Designing a minibinder for a Bacillota metal-binding protein

The surface covered on the target, a metal-binding protein from Bacillota, combines loops, stretches of helix and a short strand. It offers a 64-residue minibinder aromatic rings, aliphatic side chains and exposed backbone. All structures and binding effects described here are computed, and none is measured.

Target sequence: MERLMTLARENGFTRWGAANLSAFQPLASVRAMCAADRCGQYGKNWACPPACGSLTQAAAAIARCRRGLLVQTTGPLAHPLDYPAMESLARQHKKSFQGFARQARLLHPGCLALTAGACTLCARCTCPTRPCRYPSKRLTSMEAYGLWVSDICQKSGLPYNYGPQTLTYTSCVLIAEE

Starting binder sequence: DNEKLLKEIEEVAEEIKELLQNSPVFHGIPFKELYKLYRKYKKKGDLKELAKELKKFLEKIKKQ

The predicted pose of the binder on its target:
């Protein structure tokens, strides 16, 4: 755990905390919201449902883990509807997590790395018609695993909302060992 | 007056942000739609209509 916390700091996350694995329950209600396809990525992204696997598979992957670290990127907004700042912050978080997940996998080869949002490695995902171009780099999100991120943060003792005119993105790494 | 209206707009917008952030599936599309609305009425200079449209959006998401 201390090595993962060092990696989180080095990759530029704003804050991190121990994950409460009892809160990591895949929810059919969360998966159903993905199926409503409001983001436009359902069935069109290898890291999104249905291609990312079933909730039963997600639960099995989580059950092999014993500990985890939540990692957050928090930043200011010029006003509550500052979409350009939100996009910039999302890109920052994605970049930080890509580096963090790579290093975490070297440290713990069996770890489960769950990012935020759909995979953005390609301008146009090859899903479903052609194989993924970067299968070793592709990361599935906590939301795609049916996880309710704000609820998990709360149950892990980590804030999800850091006050007015801020936005936070949260991701995690779960490990099989101590 | 405009100061009271700006404060009302900020309060409604912050409530919208909080509700969307707490959604099980948080994503940027609702914020993109809201940003377009914000820019439209800011360009017009019509703060009363902006406040009205934000309150309408807030009631819509409370029903979900």
């Amino acid at each position: 755990m201390e090595r993962l916390m060092t990696l989180a700091r080095e990759n530029g996350f704003t804050r991190w905390g121990a994950a409460n694995l009892s809160a990591f329950q895949p929810l059919a209600s969360v998966r159903a919201m993905c199926a409503a396809d409001r983001c436009g990525q359902y069935g069109k992204n290898w890291a999104c449902p249905p291609a990312c696997g079933s909730l039963t598979q997600a639960a099995a992957a989580i059950a092999r883990c014993r500990r985890g670290l939540l990692v957050q990127t928090t930043g200011p907004l010029a006003h509550p509807l500052d979409y350009p700042a939100m996009e910039s912050l999302a890109r920052q978080h994605k970049k930080s997590f890509q580096g963090f997940a790579r290093q975490a996998r070297l440290l713990h080869p069996g770890c489960l790395a769950l990012t935020a949002g759909a995979c953005t490695l390609c301008a146009r995902c090859t899903c479903p018609t052609r194989p993924c171009r970067y299968p070793s780099k592709r990361l599935t999100s906590m939301e795609a695993y049916g996880l309710w991120v704000s609820d998990i943060c709360q149950k892990s003792g980590l804030p999800y909302n850091y006050g007015p005119q801020t936005l936070t993105y949260t991701s995690c790494v779960l490990i099989a060992e101590e | 007056d405009n100061e009271k209206l700006l404060k009302e707009i900020e309060e409604v917008a912050e409530e919208i942000k909080e509700l969307l952030q707490n959604s099980p599936v948080f994503h940027g599309i609702p914020f993109k739609e809201l940003y377009k609305l914000y820019r439209k009425y800011k360009k017009k200079g019509d703060l009363k209509e902006l406040a009205k449209e934000l309150k309408k959006f807030l009631e819509k998401i409370k029903k979900q």

Each candidate is made from the baseline, the best design so far. Substituted residues belong to the binder, and the partners they touch belong to the target.

Problem: Glu10, grazing target Pro80 from helix 1, changes to Asp, and Tyr38, against target His79 in helix 2, to Arg. What happens?

Solution: Computed binding goes up sharply, and this becomes the baseline. Asp10 settles against Pro80, while binder Arg38 hydrogen-bonds to His79 and reaches Leu81. Either substitution may improve the fit around this loop.

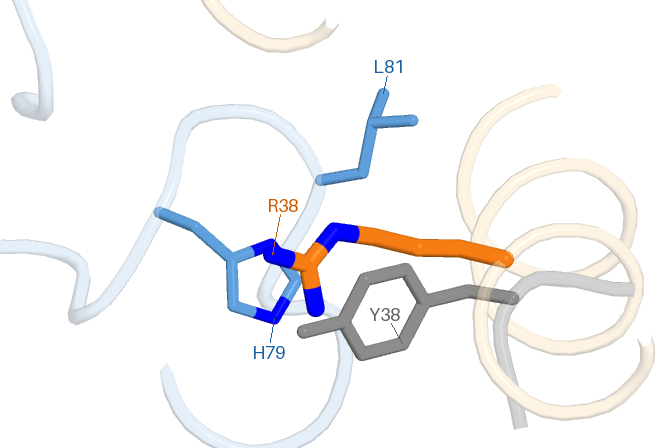
Tyr38 to Arg beside target His79 and Leu81, with the old side chain gray, the new one orange and target residues blue. These views use one predicted model apiece and draw its polar contacts as dashes; the discussion ignores those that don't recur across predictions.

Problem: What follows from Lys4 to Glu, Asn22 to Ser and Ser23 to Met? Lys4 has no steady partner, Asn22 hydrogen-bonds to Trp148 and Ser150, and Ser23 brushes Trp148.

Solution: The candidate comes out ahead in the prediction and is carried forward. Ser22 bonds to both partners through its backbone, and binder Lys17 gains a hydrogen bond to Asn161. Glu4 and Met23 add no contacts, so subtle repositioning may be responsible.

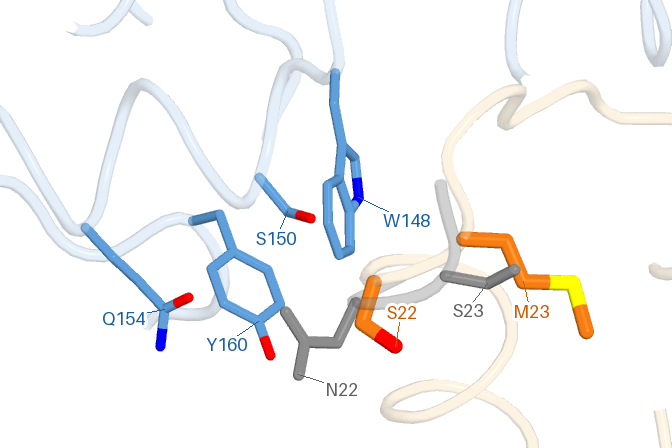
Asn22 to Ser and Ser23 to Met near target Trp148, Ser150 and Tyr160.

Problem: Asp10 touches Pro80, Gln21 lies against Tyr160 and Leu167, and Ser22 bonds to Trp148 and Ser150. How do Asp10 to Asn, Gln21 to Arg and Ser22 to Gly fare?

Solution: The predicted effect is strongly negative. Arg21 makes new hydrogen bonds, but positions 10 and 22 lose their partners and the binder shifts. Flexible glycine may loosen the end of helix 1.

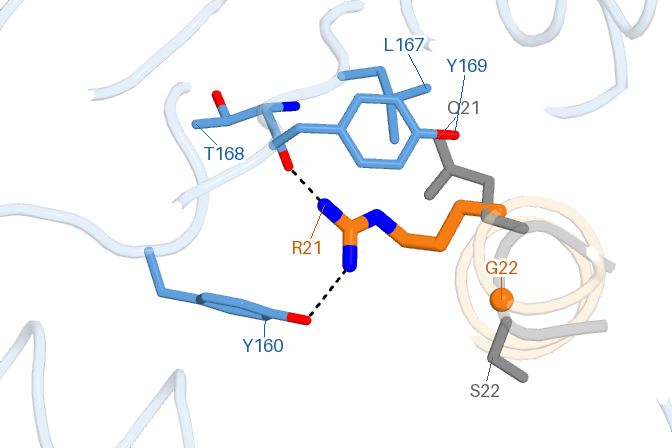
Gln21 to Arg and Ser22 to Gly near target Tyr160 and Tyr169, with the old binder overlaid on the new pose.

Problem: Lys17 touches Leu77 and Leu167 and bonds to Asn161 and Thr166, His27 meets target Arg38, and Leu34 meets Leu81. What about Lys17 to His, His27 to Gln and Leu34 to Val?

Solution: Computed binding goes down steeply. His17 bonds to target backbone but loses Leu77, Leu167 and Asn161, perhaps lacking lysine's reach. Gln27 only skims Cys39, while Val34 keeps Leu81.

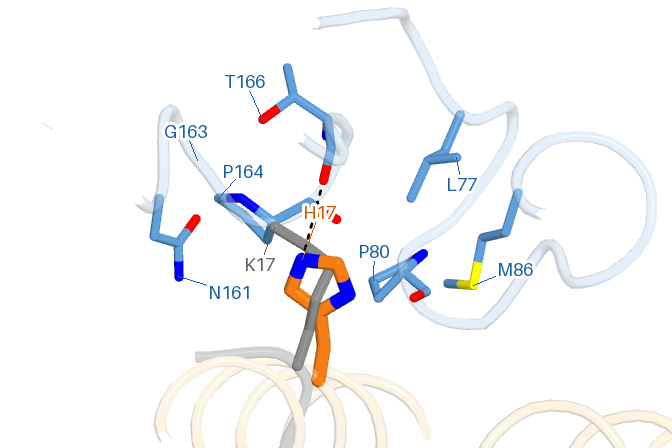
Lys17 to His among target Leu77, Pro80, Asn161 and Thr166.

Problem: Glu18 bonds to Tyr160 and Asn161, Phe31 rests on Leu81 and Met86, and binder Arg38 holds His79 and Leu81. What do Glu18 to Gly, Phe31 to Tyr and Arg38 to Glu do?

Solution: They come out far behind in the prediction. Gly18 loses those bonds, and neither Tyr31 nor Glu38 retains Leu81, although Glu38 still bonds to His79. Both polar and nonpolar losses probably contribute.

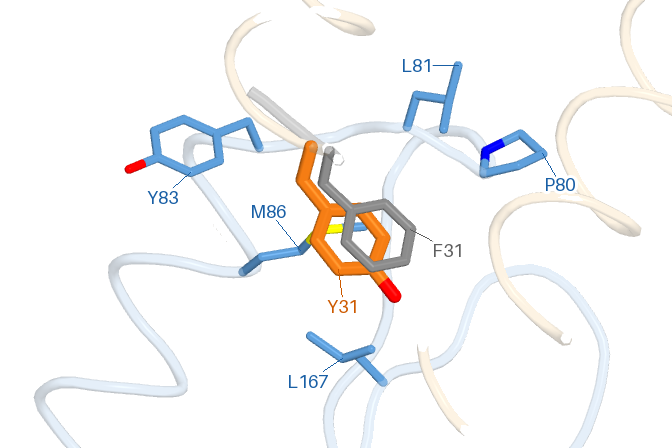
Phe31 to Tyr near target Leu81, Tyr83 and Met86.

Problem: Consider Asp10 to Phe at Pro80, Arg38 to Gln at His79 and Leu81, and Tyr35 to Glu, replacing a ring against His79, Tyr83 and Pro84. Which way does the prediction move?

Solution: Computed binding goes down. Phe10 adds Gln165, but Glu35 and Gln38 both let go of His79, which may outweigh that gain.

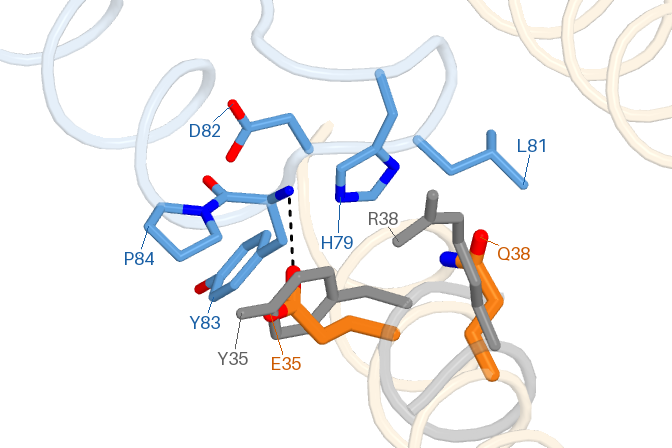
Tyr35 to Glu and Arg38 to Gln beside target His79, Leu81 and Tyr83.

Problem: Glu18 bonds to Tyr160 and Asn161, while binder Tyr35 and Arg38 share His79. What comes of Glu18 to Asp, Tyr35 to Phe and Arg38 to Lys?

Solution: The predicted effect is negative. Phe35 preserves the ring contacts, but Asp18 loses Tyr160 and Lys38 loses Leu81, suggesting that keeping the charge does not make up for shorter reach.

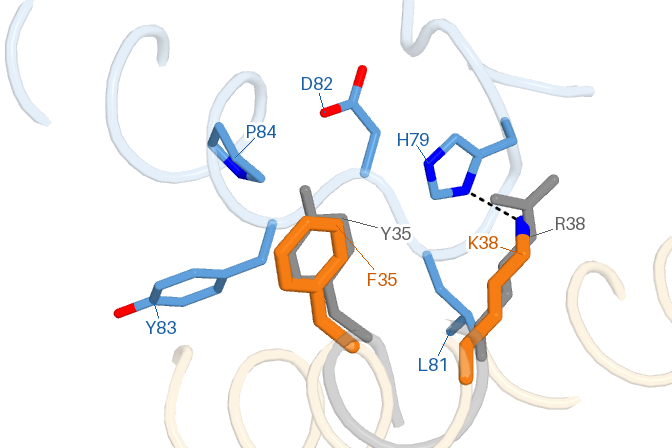
Tyr35 to Phe and Arg38 to Lys beside target His79, Tyr83 and Pro84.

Problem: Val25, in the binder's loop, touches Met33, and Ile29 touches Cys39. How do Val25 to Ile and Ile29 to Gln compare?

Solution: Computed binding is about level, and the baseline stays. Ile25 adds target Val30 and Glu143, whereas Gln29 merely brushes target Arg38. Gain and loss may cancel, or both may matter little.

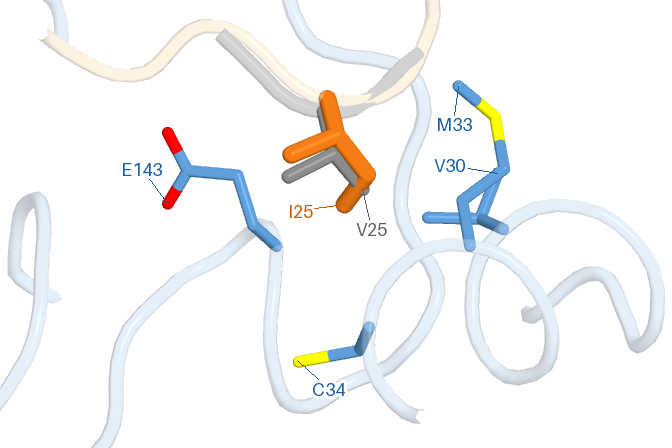
Val25 to Ile near target Val30, Met33 and Glu143.

Problem: Ala13 sits against Pro80 and Leu81, and Leu54 reaches Leu81 from helix 3. What is the effect of Ala13 to Val with Leu54 to Ile?

Solution: The pair falls far behind in the prediction. Val13 keeps its partners, but Ile54 loses Leu81. Crowding by valine or isoleucine's different branching could be the cause.

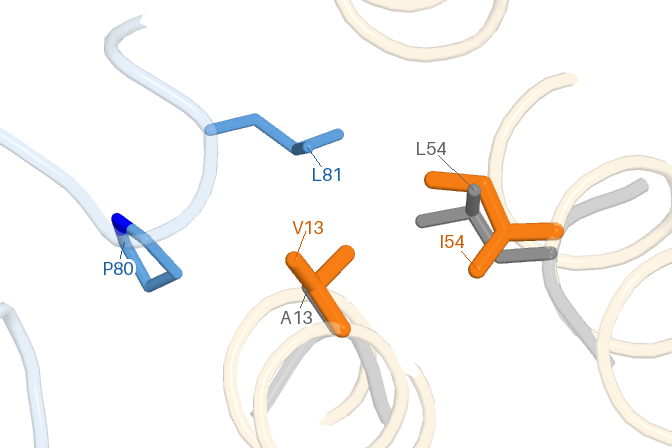
Ala13 to Val and Leu54 to Ile beside target Pro80 and Leu81.

Problem: Phe31, against Leu81 and Met86, changes to Ile, and binder Arg38, against His79 and Leu81, to Lys. What results?

Solution: There is a large drop in computed binding. Ile31 keeps the same partners, while Lys38 scarcely reaches its own. Isoleucine may fill the space less well than a flat ring, though its effect is not isolated.

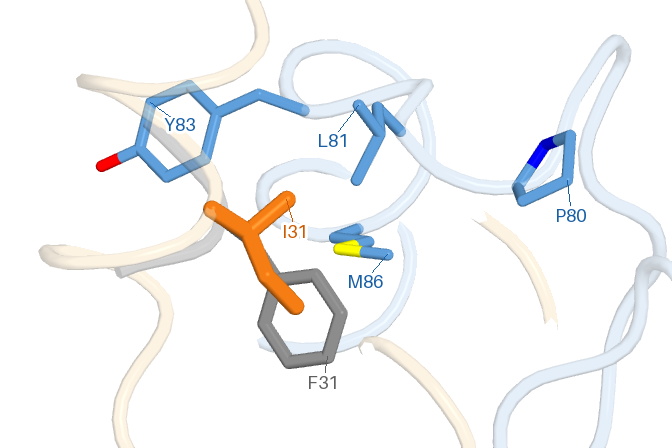
Phe31 to Ile near target Leu81, Tyr83 and Met86.

Problem: How does the binder respond to Asp10 to Pro, at the Pro80 contact, and Ser22 to Trp, at the bonds to Trp148 and Ser150?

Solution: It ends up far behind in the prediction. The pose changes, Pro10 has no steady partner, and Trp22 meets Met33 instead. Proline probably disturbs helix 1, and tryptophan may not fit serine's place.

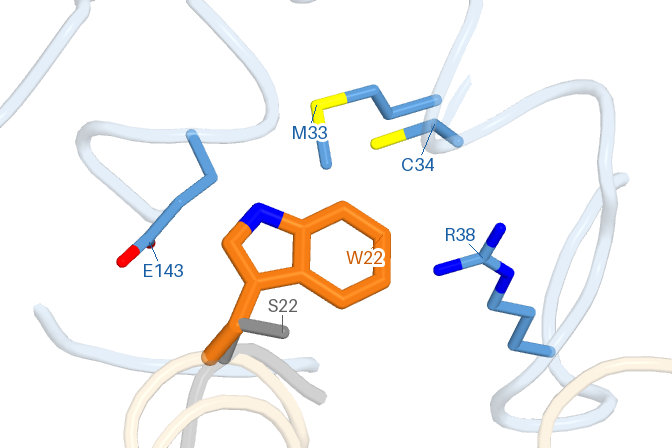
Ser22 to Trp near target Met33 and Glu143, with the old binder overlaid on the new pose.

Problem: Glu14 touches Pro80 and Pro164 and bonds to the Gln165 backbone, while Tyr35 covers His79, Tyr83 and Pro84. What about Glu14 to Ile and Tyr35 to Met?

Solution: Their predicted effect is negative. Ile14 keeps the prolines but loses the hydrogen bond, and Met35 loses Pro84. Either loss could explain the decline.

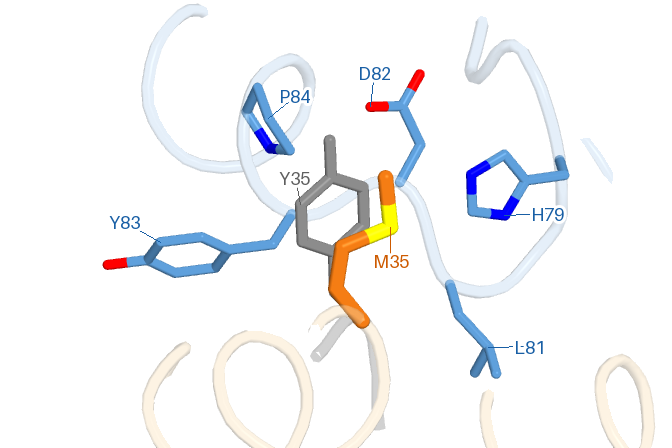
Tyr35 to Met beside target His79, Tyr83 and Pro84.

Problem: Gln21 contacts Tyr160 and Leu167, and Pro24 nestles among target Val30, Met33 and Trp148. Where do Gln21 to Asn and Pro24 to Ala lead?

Solution: Computed binding goes down greatly. Asn21 keeps only Leu167, Ala24 has no lasting contact, and the binder moves. Proline's ring likely supplies both nonpolar surface and loop rigidity.

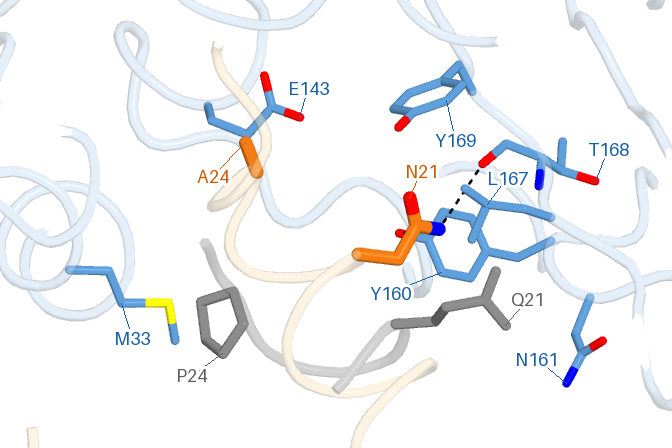
Gln21 to Asn and Pro24 to Ala near target Met33, Tyr160 and Leu167.

Problem: Leu6 and Pro30 have no steady partners, while Gln21 lies on Tyr160 and Leu167. What do Leu6 to Met, Gln21 to Trp and Pro30 to Asp bring?

Solution: The predicted effect is positive, making this the baseline. Trp21 lies against Leu167 and Tyr169 and bonds to the Thr168 backbone, Asp30 forms a salt bridge with target Arg38, and Met6 stays clear. The broad ring and the charge pair plausibly both help.

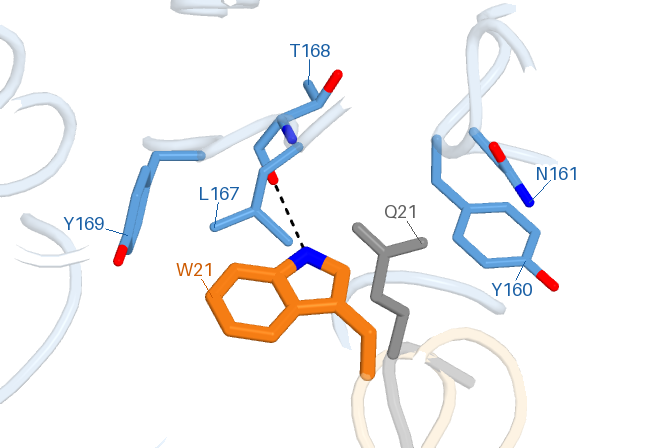
Gln21 to Trp beside target Leu167, Thr168 and Tyr169.

Problem: Ala13 touches Pro80 and Leu81, and Gly28 and Ile29 bond backbone to backbone with target Arg38. How do Ala13 to Gly, Gly28 to Ala and Ile29 to Gln fare?

Solution: The prediction is essentially unchanged, so the baseline stands. Gly13 and Ala28 make only faint contact, while Gln29 keeps isoleucine's partners. The contacts do not explain why the losses cost so little.

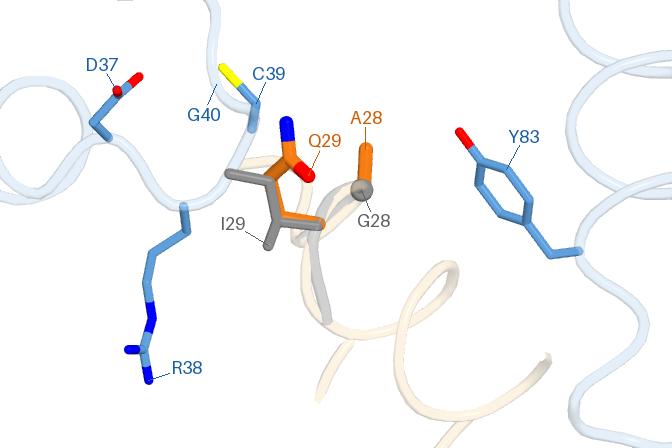
Ile29 to Gln and Gly28 to Ala near target Arg38, Cys39 and Gly40.

Problem: Binder Ala13, Arg38 and Leu54 all touch Leu81, and the arginine bonds to His79. What follows from Ala13 to Gln, Arg38 to His and Leu54 to Ile?

Solution: This candidate lands far behind in the prediction. Gln13 keeps its partners, His38 loses the hydrogen bond, and both His38 and Ile54 leave Leu81. A poorer fit around that leucine is a likely reason.

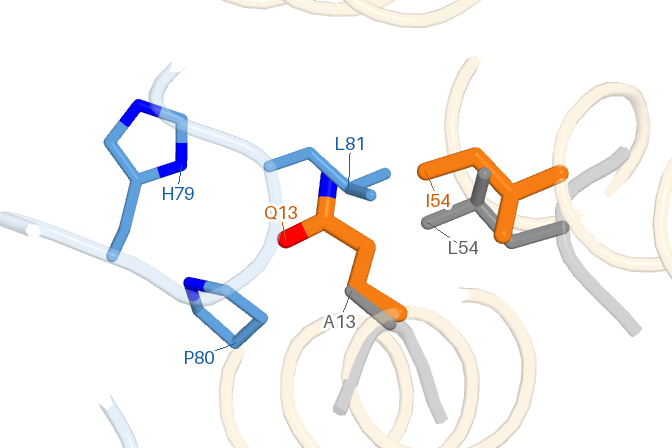
Ala13 to Gln and Leu54 to Ile beside target His79, Pro80 and Leu81.

The best design overall carries Lys4 to Glu, Leu6 to Met, Glu10 to Asp, Gln21 to Trp, Asn22 to Ser, Ser23 to Met, Pro30 to Asp and Tyr38 to Arg. It comes out far ahead of the start in the prediction, with a confidently modelled interface.

Final binder sequence: DNEELMKEIDEVAEEIKELLWSMPVFHGIDFKELYKLRRKYKKKGDLKELAKELKKFLEKIKKQ

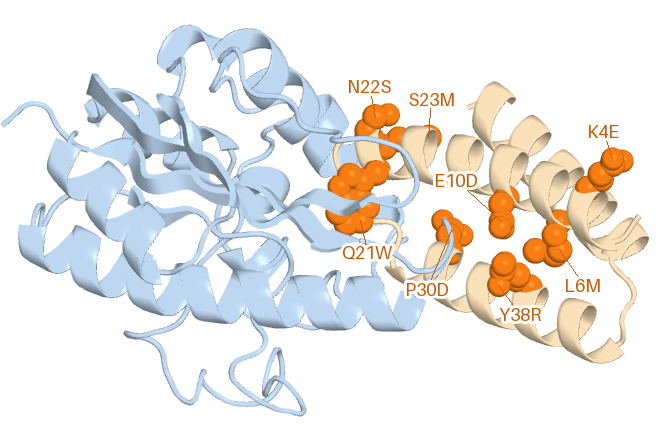
The final complex, with the target pale blue, the binder pale orange and side chains that differ from the start as orange spheres.

The predictions favor a close fit around the target loop from His79 to Leu81 and the helix beside it. On the binder, that means Asp10, a small residue at 13, aromatic rings at 31 and 35, leucines at 34 and 54, and arginine at 38. Around the target strand, they favor long hydrogen-bonding side chains at binder positions 14 and 17, with tryptophan at 21. Binder Ser22 and Pro24 meet target Trp148, and an acidic residue at binder position 30 complements target Arg38.

Binder positions 25 and 29 appear more tolerant. The predictions disfavor candidates that enlarge Ala13 while changing Leu54, replace binder Arg38, remove Pro24, or put glycine or tryptophan at 22. Because the substitutions come in groups, each preference for a single position remains an inference.